# Side chains in the groove of a 14-3-3 protein

An arginine deep in the groove is the landmark of 14-3-3 protein homolog 2, part of the basic pocket where this family holds phosphorylated partners. The binder here was a helical, 68-residue miniprotein.

Target sequence: MAAITSWITDSGCKDHASLVSIAKLAEQAERYEDMAVAMKTIAEMGNELNNEERNLLSVAYKNVVGARRSSWRIMSSIAKKQAGTPLADQTDIYLKKVEEELTKICNDVLALLSKNLITEKIGAEAKIFYYKMMGDYYRYLAEVQEGEQNDKSTEAAEEAYQKATSLAEAELSVTHPIRLGLALNFSVFYYEIKNMPEKACSLAKAAFDAAITEVDSIKDETYKDSTLIMQLLRDNLTLWSSECETDS

Starting binder: QKMNNPEDREKMKLFVRRAKIISKIGSFSSEQLEEVSSLMKEVVELSKKYPGNEEVKEYVREINFYLF

The two are predicted to dock like this:
Amino acid sequence: MAAITSWITDSGCKDHASLVSIAKLAEQAERYEDMAVAMKTIAEMGNELNNEERNLLSVAYKNVVGARRSSWRIMSSIAKKQAGTPLADQTDIYLKKVEEELTKICNDVLALLSKNLITEKIGAEAKIFYYKMMGDYYRYLAEVQEGEQNDKSTEAAEEAYQKATSLAEAELSVTHPIRLGLALNFSVFYYEIKNMPEKACSLAKAAFDAAITEVDSIKDETYKDSTLIMQLLRDNLTLWSSECETDS
Amino acid sequence: QKMNNPEDREKMKLFVRRAKIISKIGSFSSEQLEEVSSLMKEVVELSKKYPGNEEVKEYVREINFYLF
């Protein structure tokens, strides 16, 4: 992270357009940490991001944190197998290292959102996108945290998702991809983090049912994304159905 | 329904591997949505063979971890 920041400074690639170009090249080269630094630099300049740039930021950090989430899942499984063996101490040390990296990345994203990206002047679509993203990164913290830290991150994730939801209900159509994607991730939050499968199903079903009533009105440019996300909502409802019914 | 079919167990493992790959691609949203949707359709179809199965639920939880 620090080396690419110095390179950007030294190379003179400090303007918004150049940094967007670097982020796109970094994505093609699969250098997602470079991609994230480029997009972070743009955000720290105080510039508002357009839809494409918001997606570049999201993709960059999803990959950066995603690598640590994947490593954490693997190391958690290994740690369970290594309990009581000579390797247990080294396994726990390495798991902690991965958790610390993951936690730092999440906190960096959350700070960028609260300090630089969410402002009074941005439009509703951007605001909803950023509050959804805030919910997502608090959710990632909750995945690895225990006790009081888990409680705090869980509450913060729920608050961020709810803020995004209230804004989306006021400002976006029921078929808008951002509104549908928010409902998808918020329902996953209830299912996976809060262990509330009935609320997860209720939320996903409400979003799907509302969207299906207006499916013929979806704009051509978003039709594919909207219908794909609707299918994902339905897929999760199907997968969760046994937990959302009263046992007889 | 217990998952006694080793072929179905191997399919669920492959679905987890596909979820990990999809989560790393970093493609623009539309392309990633297509891959996620395709994978989830296959996951749903296989899961229907084993309603209420706890091992299948755990595979689904792992897939969702990587995708969402």
């Amino acid at each position: 992270m620090a080396a690419i920041t110095s390179w950007i400074t030294d190379s003179g690639c400090k303007d918004h357009a150049s940094l967007v170009s670097i982020a796109k090249l970094a994505e093609q080269a699969e250098r997602y940490e470079d991609m994230a630094v480029a997009m972070k630099t743009i955000a720290e300049m105080g510039n508002e991001l357009n839809n494409e740039e918001r997606n570049l930021l999201s993709v960059a950090y999803k990959n950066v944190v995603g690598a640590r989430r994947s490593s954490w899942r693997i190391m958690s499984s290994i740690a369970k197998k290594q309990a009581g063996t000579p390797l247990a101490d080294q396994t726990d040390i390495y798991l902690k290292k991965v958790e610390e990296e993951l936690t730092k990345i999440c906190n960096d994203v959350l700070a960028l959102l609260s300090k630089n990206l969410i402002t009074e002047k941005i439009g509703a679509e951007a605001k909803i996108f950023y509050y959804k993203m805030m919910g997502d990164y608090y959710r990632y913290l909750a995945e690895v945290q225990e006790g009081e830290q888990n409680d705090k991150s869980t509450e913060a994730a729920e608050e961020a998702y709810q803020k995004a939801t209230s804004l989306a209900e006021a400002e976006l159509s029921v078929t808008h991809p951002i509104r549908l994607g928010l409902a998808l991730n918020f329902s996953v939050f209830y299912y996976e983090i809060k262990n509330m499968p009935e609320k997860a199903c209720s939320l996903a079903k409400a979003a799907f049912d509302a969207a299906i009533t207006e499916v013929d009105s979806i704009k051509d440019e978003t039709y594919k994304d909207s219908t794909l996300i609707m299918q994902l909502l339905r897929d999760n409802l199907t997968l969760w159905s046994s937990e959302c019914e009263t046992d007889s | 329904q217990k998952m006694n079919n080793p072929e179905d167990r191997e399919k669920m493992k492959l679905f987890v591997r596909r979820a990990k790959i999809i989560s790393k691609i970093g493609s623009f949203s539309s392309e990633q949505l297509e891959e996620v949707s395709s994978l989830m359709k296959e996951v749903v179809e296989l899961s229907k063979k084993y309603p209420g199965n706890e091992e299948v639920k755990e595979y689904v939880r792992e897939i969702n971890f990587y995708l969402f």

Every structure and effect described here was predicted by a model, and none was checked by experiment. Each mutant was built on, and compared with, the best design so far, called the template. Changes always refer to binder residues.

## The third helix and the tail

The first mutant combined S23L, S37T, N64R and F65E. Binder S23 and N64 had only fringe contacts, S37 hydrogen-bonded to target Q231, and F65 lay against target R69, W72, R73 and E143. It was predicted to bind far less readily. R64 and E65 both formed salt bridges, but E65 also sat near target E143 and E192. Repulsion and the missing ring probably outweighed the gains.

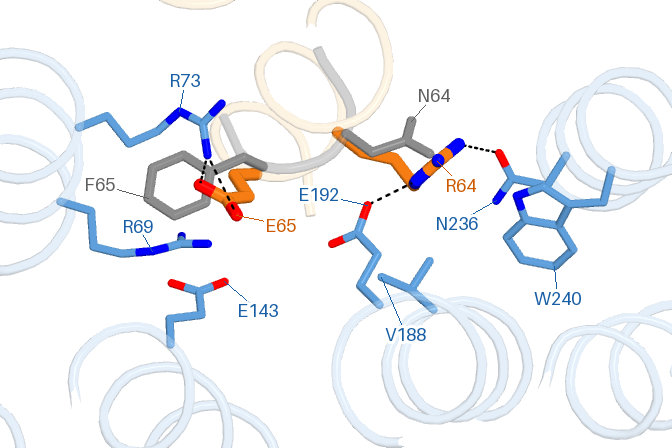
F65E and N64R near target R73, E143 and E192, with old side chains gray, new ones orange and target residues blue. Here and below, any dashes link polar atoms that lie close in one sampled model; a bond that most other predictions lack is treated as absent in the text.

Next came E34P and F68Y. Binder E34 paired with target K224, while F68 rested on target L184, V188 and L232, its backbone bonded to the pocket arginine, R139. The modelled binder held about as tightly as the template, which stayed. Both the salt bridge and the tail's L232 contact disappeared, suggesting neither was essential.

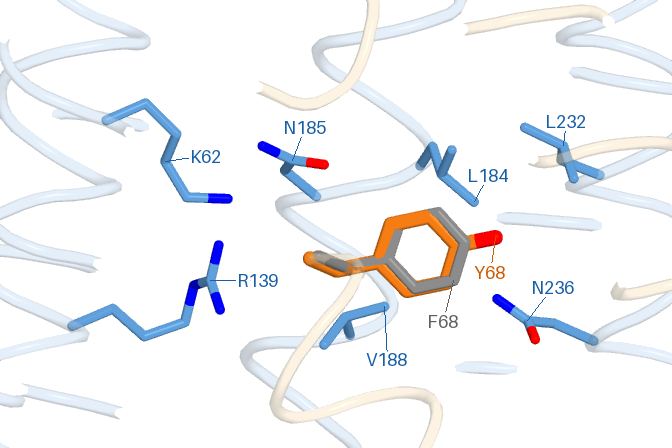
F68Y among target R139, L184, V188 and L232.

S23A, E35Q, V36A and F65Y followed. Binder S23 grazed target N63, E35 had no steady partner, V36 touched target L232, and F65 lay along target R69 and R73. The set helped predicted binding and became the template. Y65 added a hydrogen bond to the target's R69 backbone, and binder F28 settled against target K132 and G181. Either could have contributed.

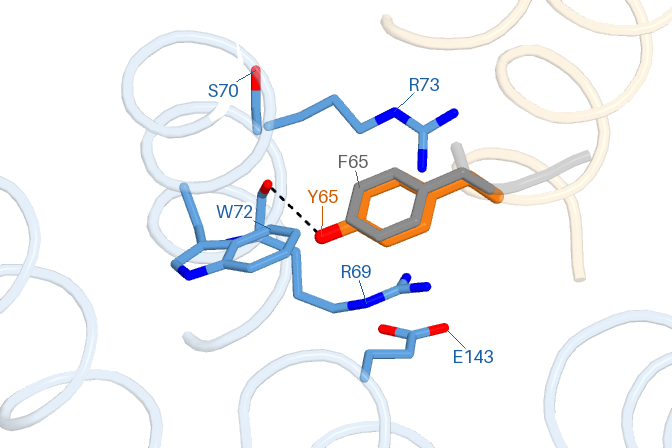
F65Y beside target R69, R73 and E143.

## The second helix and the loop before it

K20R, E31A, Q32M and S37A altered peripheral positions: binder K20 brushed target S70 and I74, E31 and Q32 had no lasting partners, and S37 now only skimmed the target around Q231. The computed complex was more stable, so these were carried forward. No new contact explained the gain, though alanine and methionine may have favored the helix.

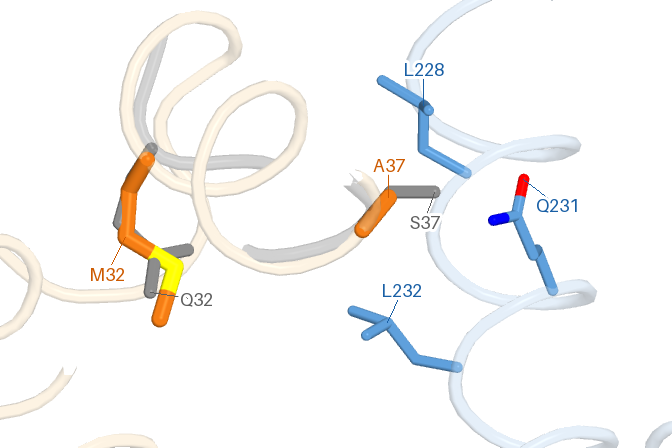
S37A and Q32M, with target L228, Q231 and L232.

F28Y and E34R changed a ring nestled among target K132, G181, L184, N185 and I229, and the partner of target K224. Predicted binding was about as before, and the template stood. Y28 kept most of its packing and hydrogen-bonded to target N185. The K224 salt bridge again looked dispensable.

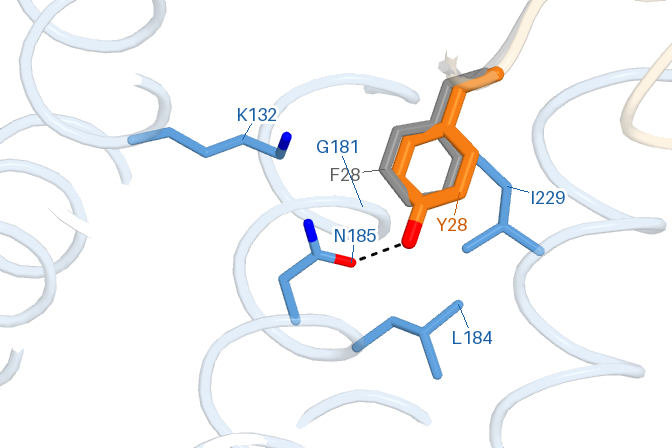
F28Y among target K132, G181, L184 and N185.

Another mutant carried S27Y, A36Y, K41Y and K57I. Binder S27 grazed target S58 and K62, A36 touched target L232, K41 brushed target D235, and K57 paired with target E243. It was expected to engage far less tightly. Y27 bonded to target K132, but F28 lost target L184 and N185, and I57 could form no salt bridge. Added bulk may have unseated the loop.

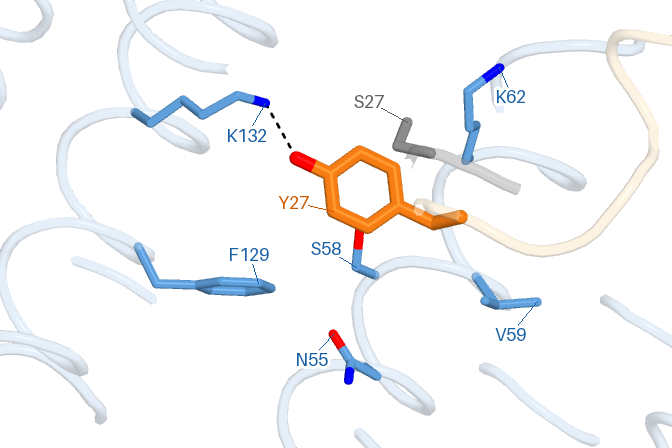
S27Y near target V59, K62 and K132.

I25V, S27Q, V44E and Y66Q came together. Binder I25 and S27 made slight contacts, V44 lay against the target's D235–L239 stretch, and Y66 sat on target S70. The changes greatly hindered predicted binding. E44 gave up target L239 and put its charge near target D235, a likely penalty, while Q66 made only glancing contacts.

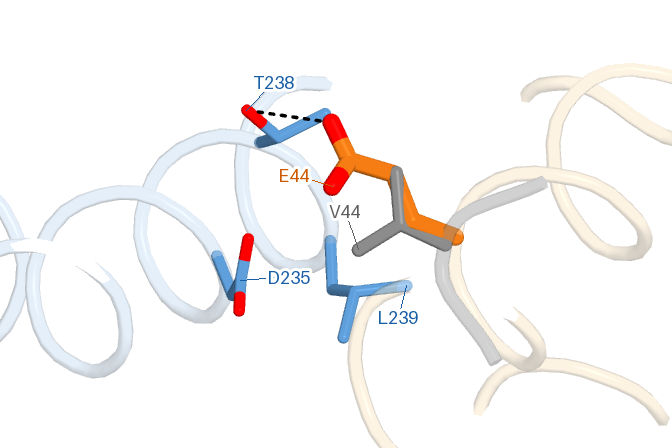
V44E beside target D235, T238 and L239.

F28H, K41Y, K57R and Y66E replaced the loop's pocketed ring, the lysines near target D235 and E243, and the tyrosine on target S70. The modelled complex was far less stable. R57 preserved the salt bridge, but H28 and E66 hardly reached the target, so lost aromatic packing was a plausible cause.

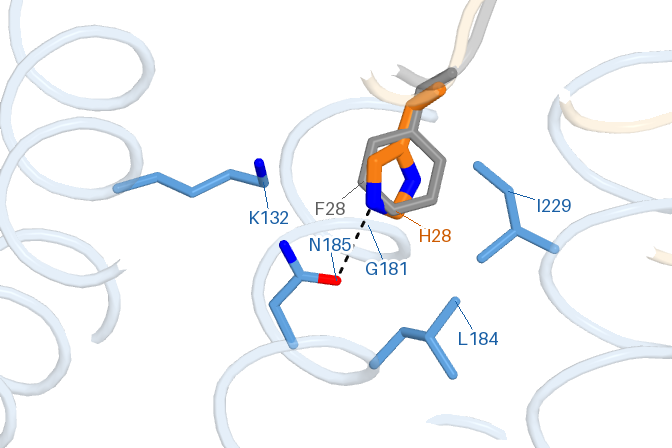
F28H with target K132, G181, L184 and I229.

In R20M, L33F, A36L and K41L, the best-connected old residue was L33, against target D225, L228 and I229. Binder A36 touched target L232, and R20 and K41 were marginal. This binder was predicted to bind much less readily. F33 retained only target L228, and F28 slipped off target K132 and G181, perhaps through crowding.

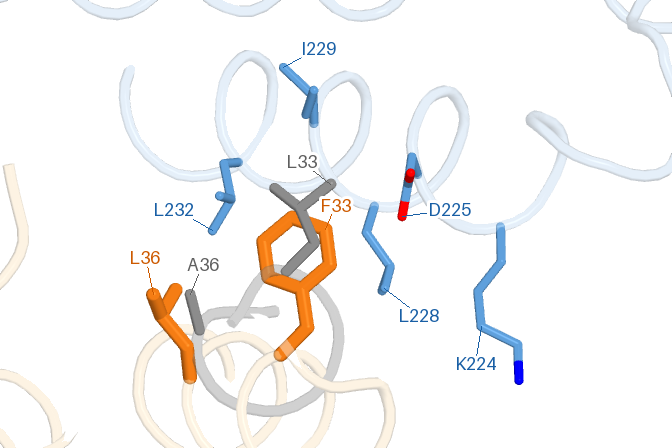
L33F and A36L facing target L228, I229 and L232.

## Both walls of the groove

K24Y, A37V, V60K and Y65H spanned the interface. Binder K24 had a backbone bond to target N63, A37 skimmed target Q231, V60 touched target L239, and Y65 lay along target R69. The computed grip was far weaker than the template's. V37 packed more closely, but H65 lost the packing and extra bond with R69, and K60 brought charge beside a leucine. Either might have hurt.

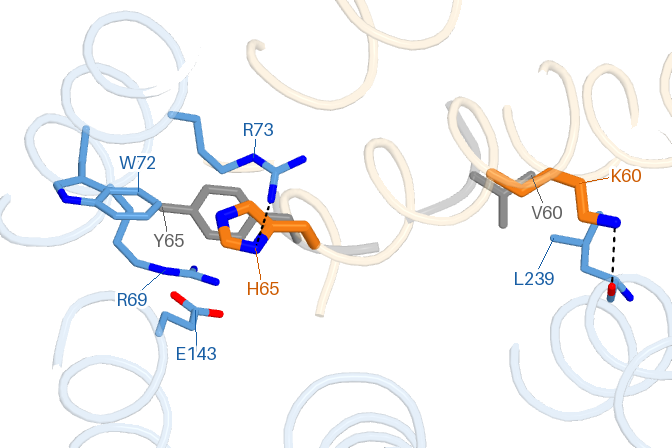
Y65H and V60K with target R69, R73, E143 and L239.

A37S, N64Y, Y65F and Y66L restored two starting residues, near target Q231 and R69, and replaced those touching target N236 and S70. Predicted binding suffered badly. Y64 reached target W240, yet F65 lacked the hydroxyl, L66 had no steady partner, and binder V43 and V60 left target L239. Bulk at 64 may have pried that end away.

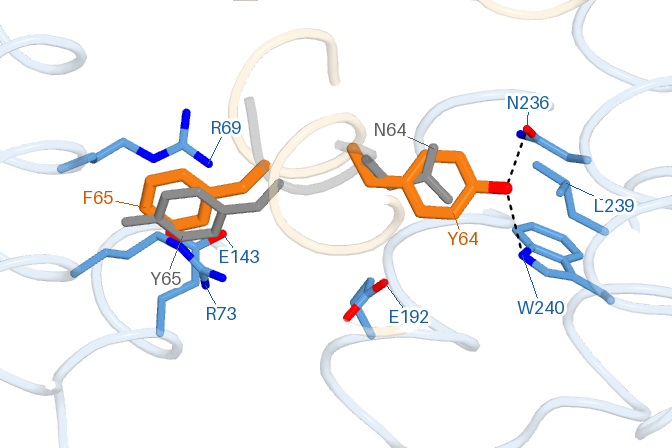
Y65F and N64Y with target R69, N236 and W240.

I25L and S29T were conservative: binder I25 grazed target V59, and S29 had no regular contact. With both, the predicted complex was more stable, making this the template. Each new side chain merely brushed V59, but binder L67 gained a backbone bond to target K62. A subtle change in seating was a possible explanation.

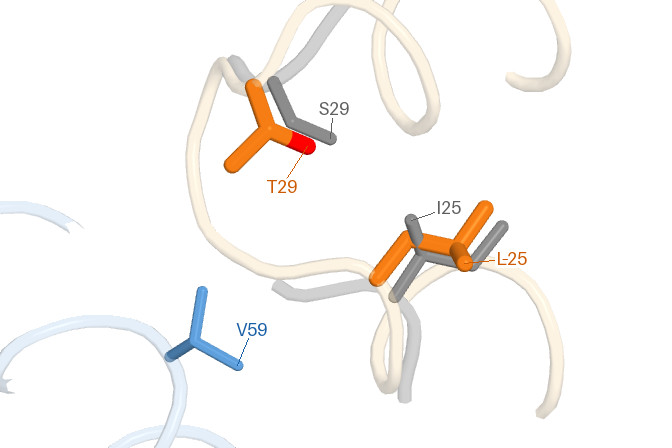
I25L and S29T near target V59.

## The tail pocket and its surroundings

R61K, E62P, N64H and F68W changed binder residues touching target E192, R73, N236 and the L184/V188/L232 patch, respectively. The mutant was expected to bind about as readily, and was not adopted. W68 kept the tail's packing and backbone bonds, and H64 bonded to target E192 and N236. The patch apparently accepted a larger ring.

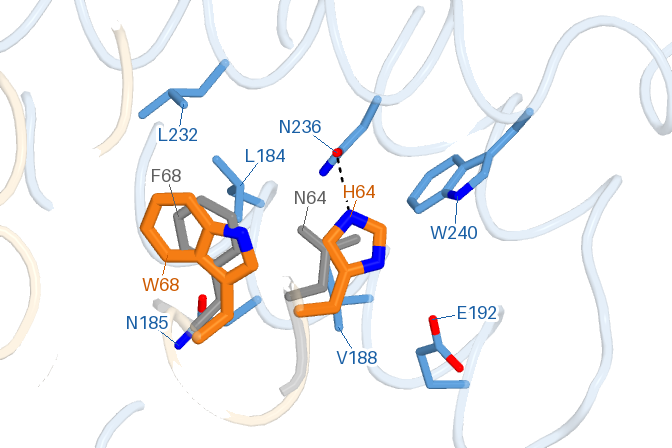
F68W and N64H with target L184, V188, L232 and N236.

F28N, L33W, Y66F and F68S altered both pocketed phenylalanines, the leucine on target I229 and the tyrosine on target S70. Modelled engagement was far looser. W33 packed widely, F66 stayed on S70, and S68 hydrogen-bonded to target R139. However, N28 and S68 abandoned their hydrophobic contacts, which those gains seemingly could not replace.

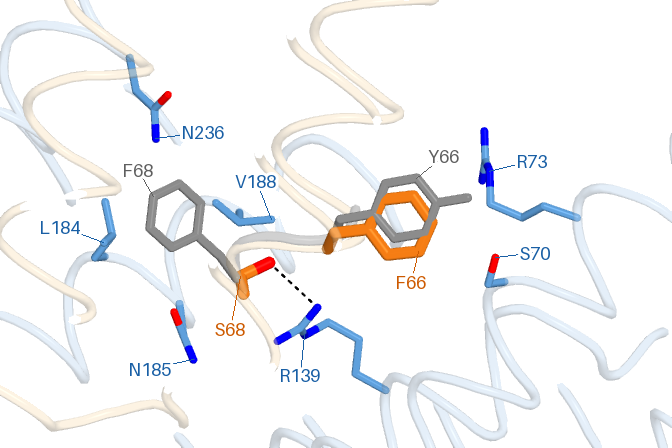
F68S and Y66F with target S70, R139, L184 and V188.

S47W and F68V changed a serine grazing target L239 and the tail's ring on the hydrophobic patch. The pair hindered predicted binding, though less severely. W47 packed against target T238 and L239, while binder V43 lost L239. V68 missed target L184 and L232, probably because it was too short.

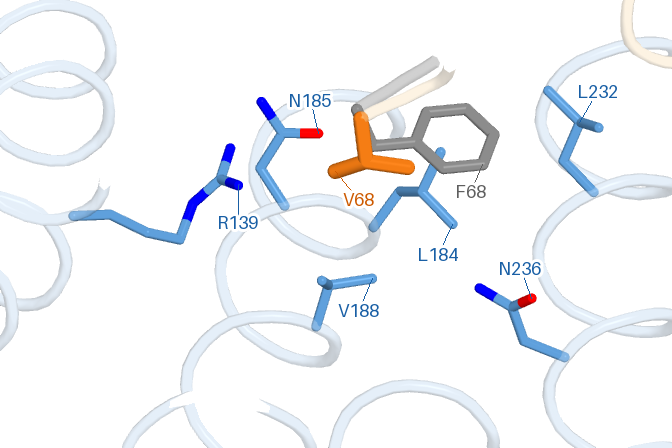
F68V near target L184, V188 and L232.

## The loop and its neighboring contacts

A23M, G26Q, S30N and V44N were tried together. Binder A23 brushed target K62, G26 bonded to it through the backbone, S30 bonded to target D225, and V44 touched target D235 and L239. The computed complex was much less stable. N30 and N44 both made hydrogen bonds, but Q26 lost the K62 bond and F28 left target L184 and N185. The loop may have needed glycine's flexibility.

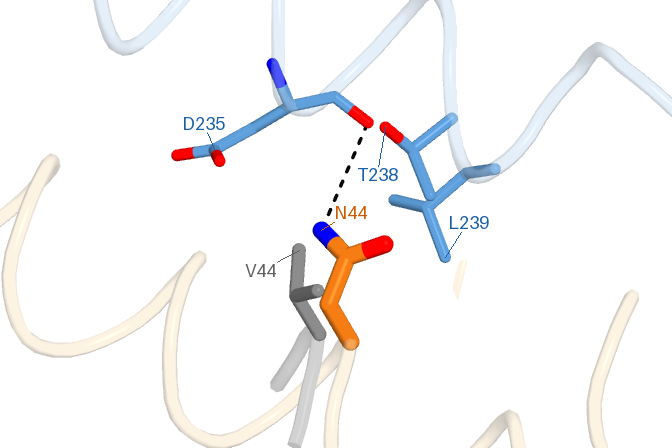
V44N beside target D235, T238 and L239.

G26Y, V60M, E62D and F68L replaced that glycine and the residues on target L239, R73 and the tail's patch. Binding was predicted to come far less readily. D62 paired with R73 and M60 kept L239, but L68 lost target L232. Y26 found no partner and F28 left target K132 and G181, again suggesting a distorted loop.

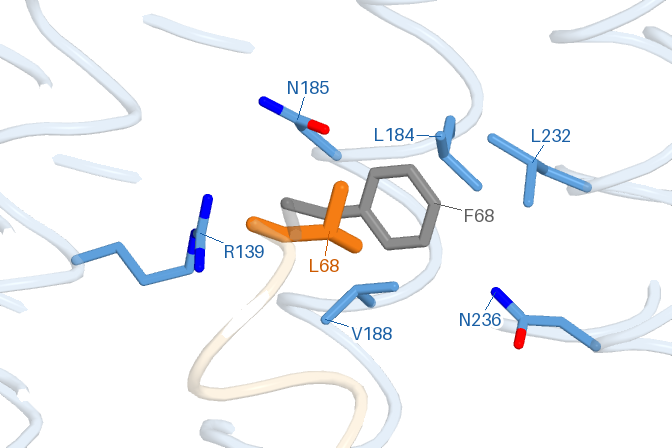
F68L among target R139, L184, V188 and L232.

F28H, T29L, E34D and F68Y changed the loop's ring, its neighbor near target V59, the partner of target K224 and the tail's ring. The modelled hold was far weaker than the template's. Y68 kept its packing, whereas H28 and L29 had no steady contacts. Since F68Y and loss of the K224 bridge had been tolerated earlier, the loop changes were the likelier cause.

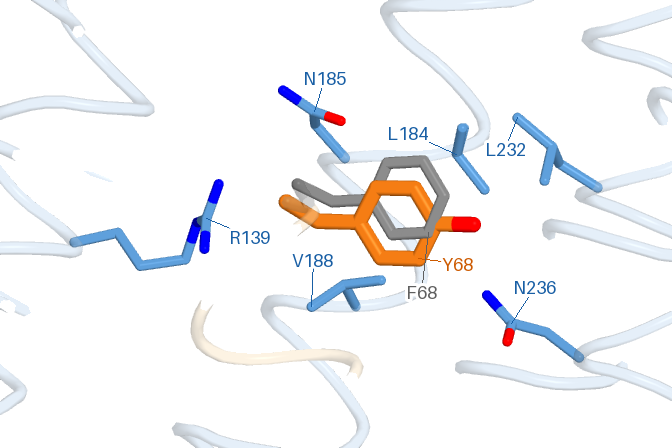
F68Y with target R139, L184, V188 and L232.

## What the target wants

The best design was the template completed by I25L and S29T, which also carried K20R, S23A, E31A, Q32M, E35Q, V36A, S37A and F65Y. It was predicted to bind far better than the start, with a confidently modelled interface.

Final binder: QKMNNPEDREKMKLFVRRARIIAKLGSFTSAMLEQAASLMKEVVELSKKYPGNEEVKEYVREINYYLF

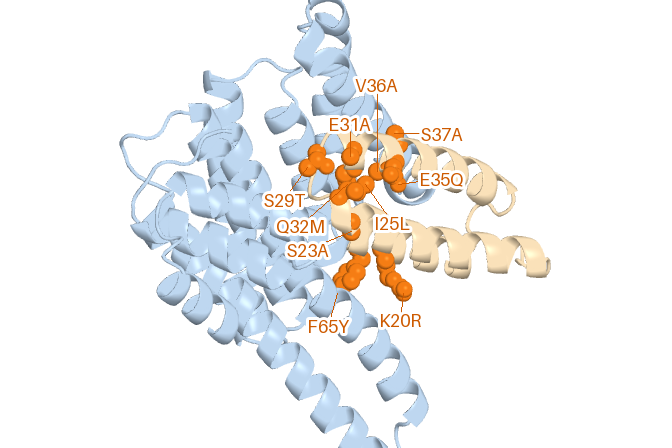
The final complex, with the target pale blue, the binder pale orange and side chains differing from the start as orange spheres.

The predictions favored a large aromatic at binder position 28, against target K132, G181 and L184, and another at 68, covering target L184 and V188 with its backbone bonded to R139. They favored tyrosine at 65 along target R69, tyrosine at 66 on target S70, and glycine at 26. Along the target's L228–L239 face, the best design used L33, M40, V43, V44 and V60, with small alanines at 36 and 37. Its K57 paired with target E243, while the salt bridge from position 34 appeared optional.

The predictions disfavored small or polar replacements for the anchoring rings, added bulk at 26, 27, 33 or 36, and acidic side chains at 44 or 65, near the target's own carboxylates. Because every mutant combined several changes, these preferences remain inferences.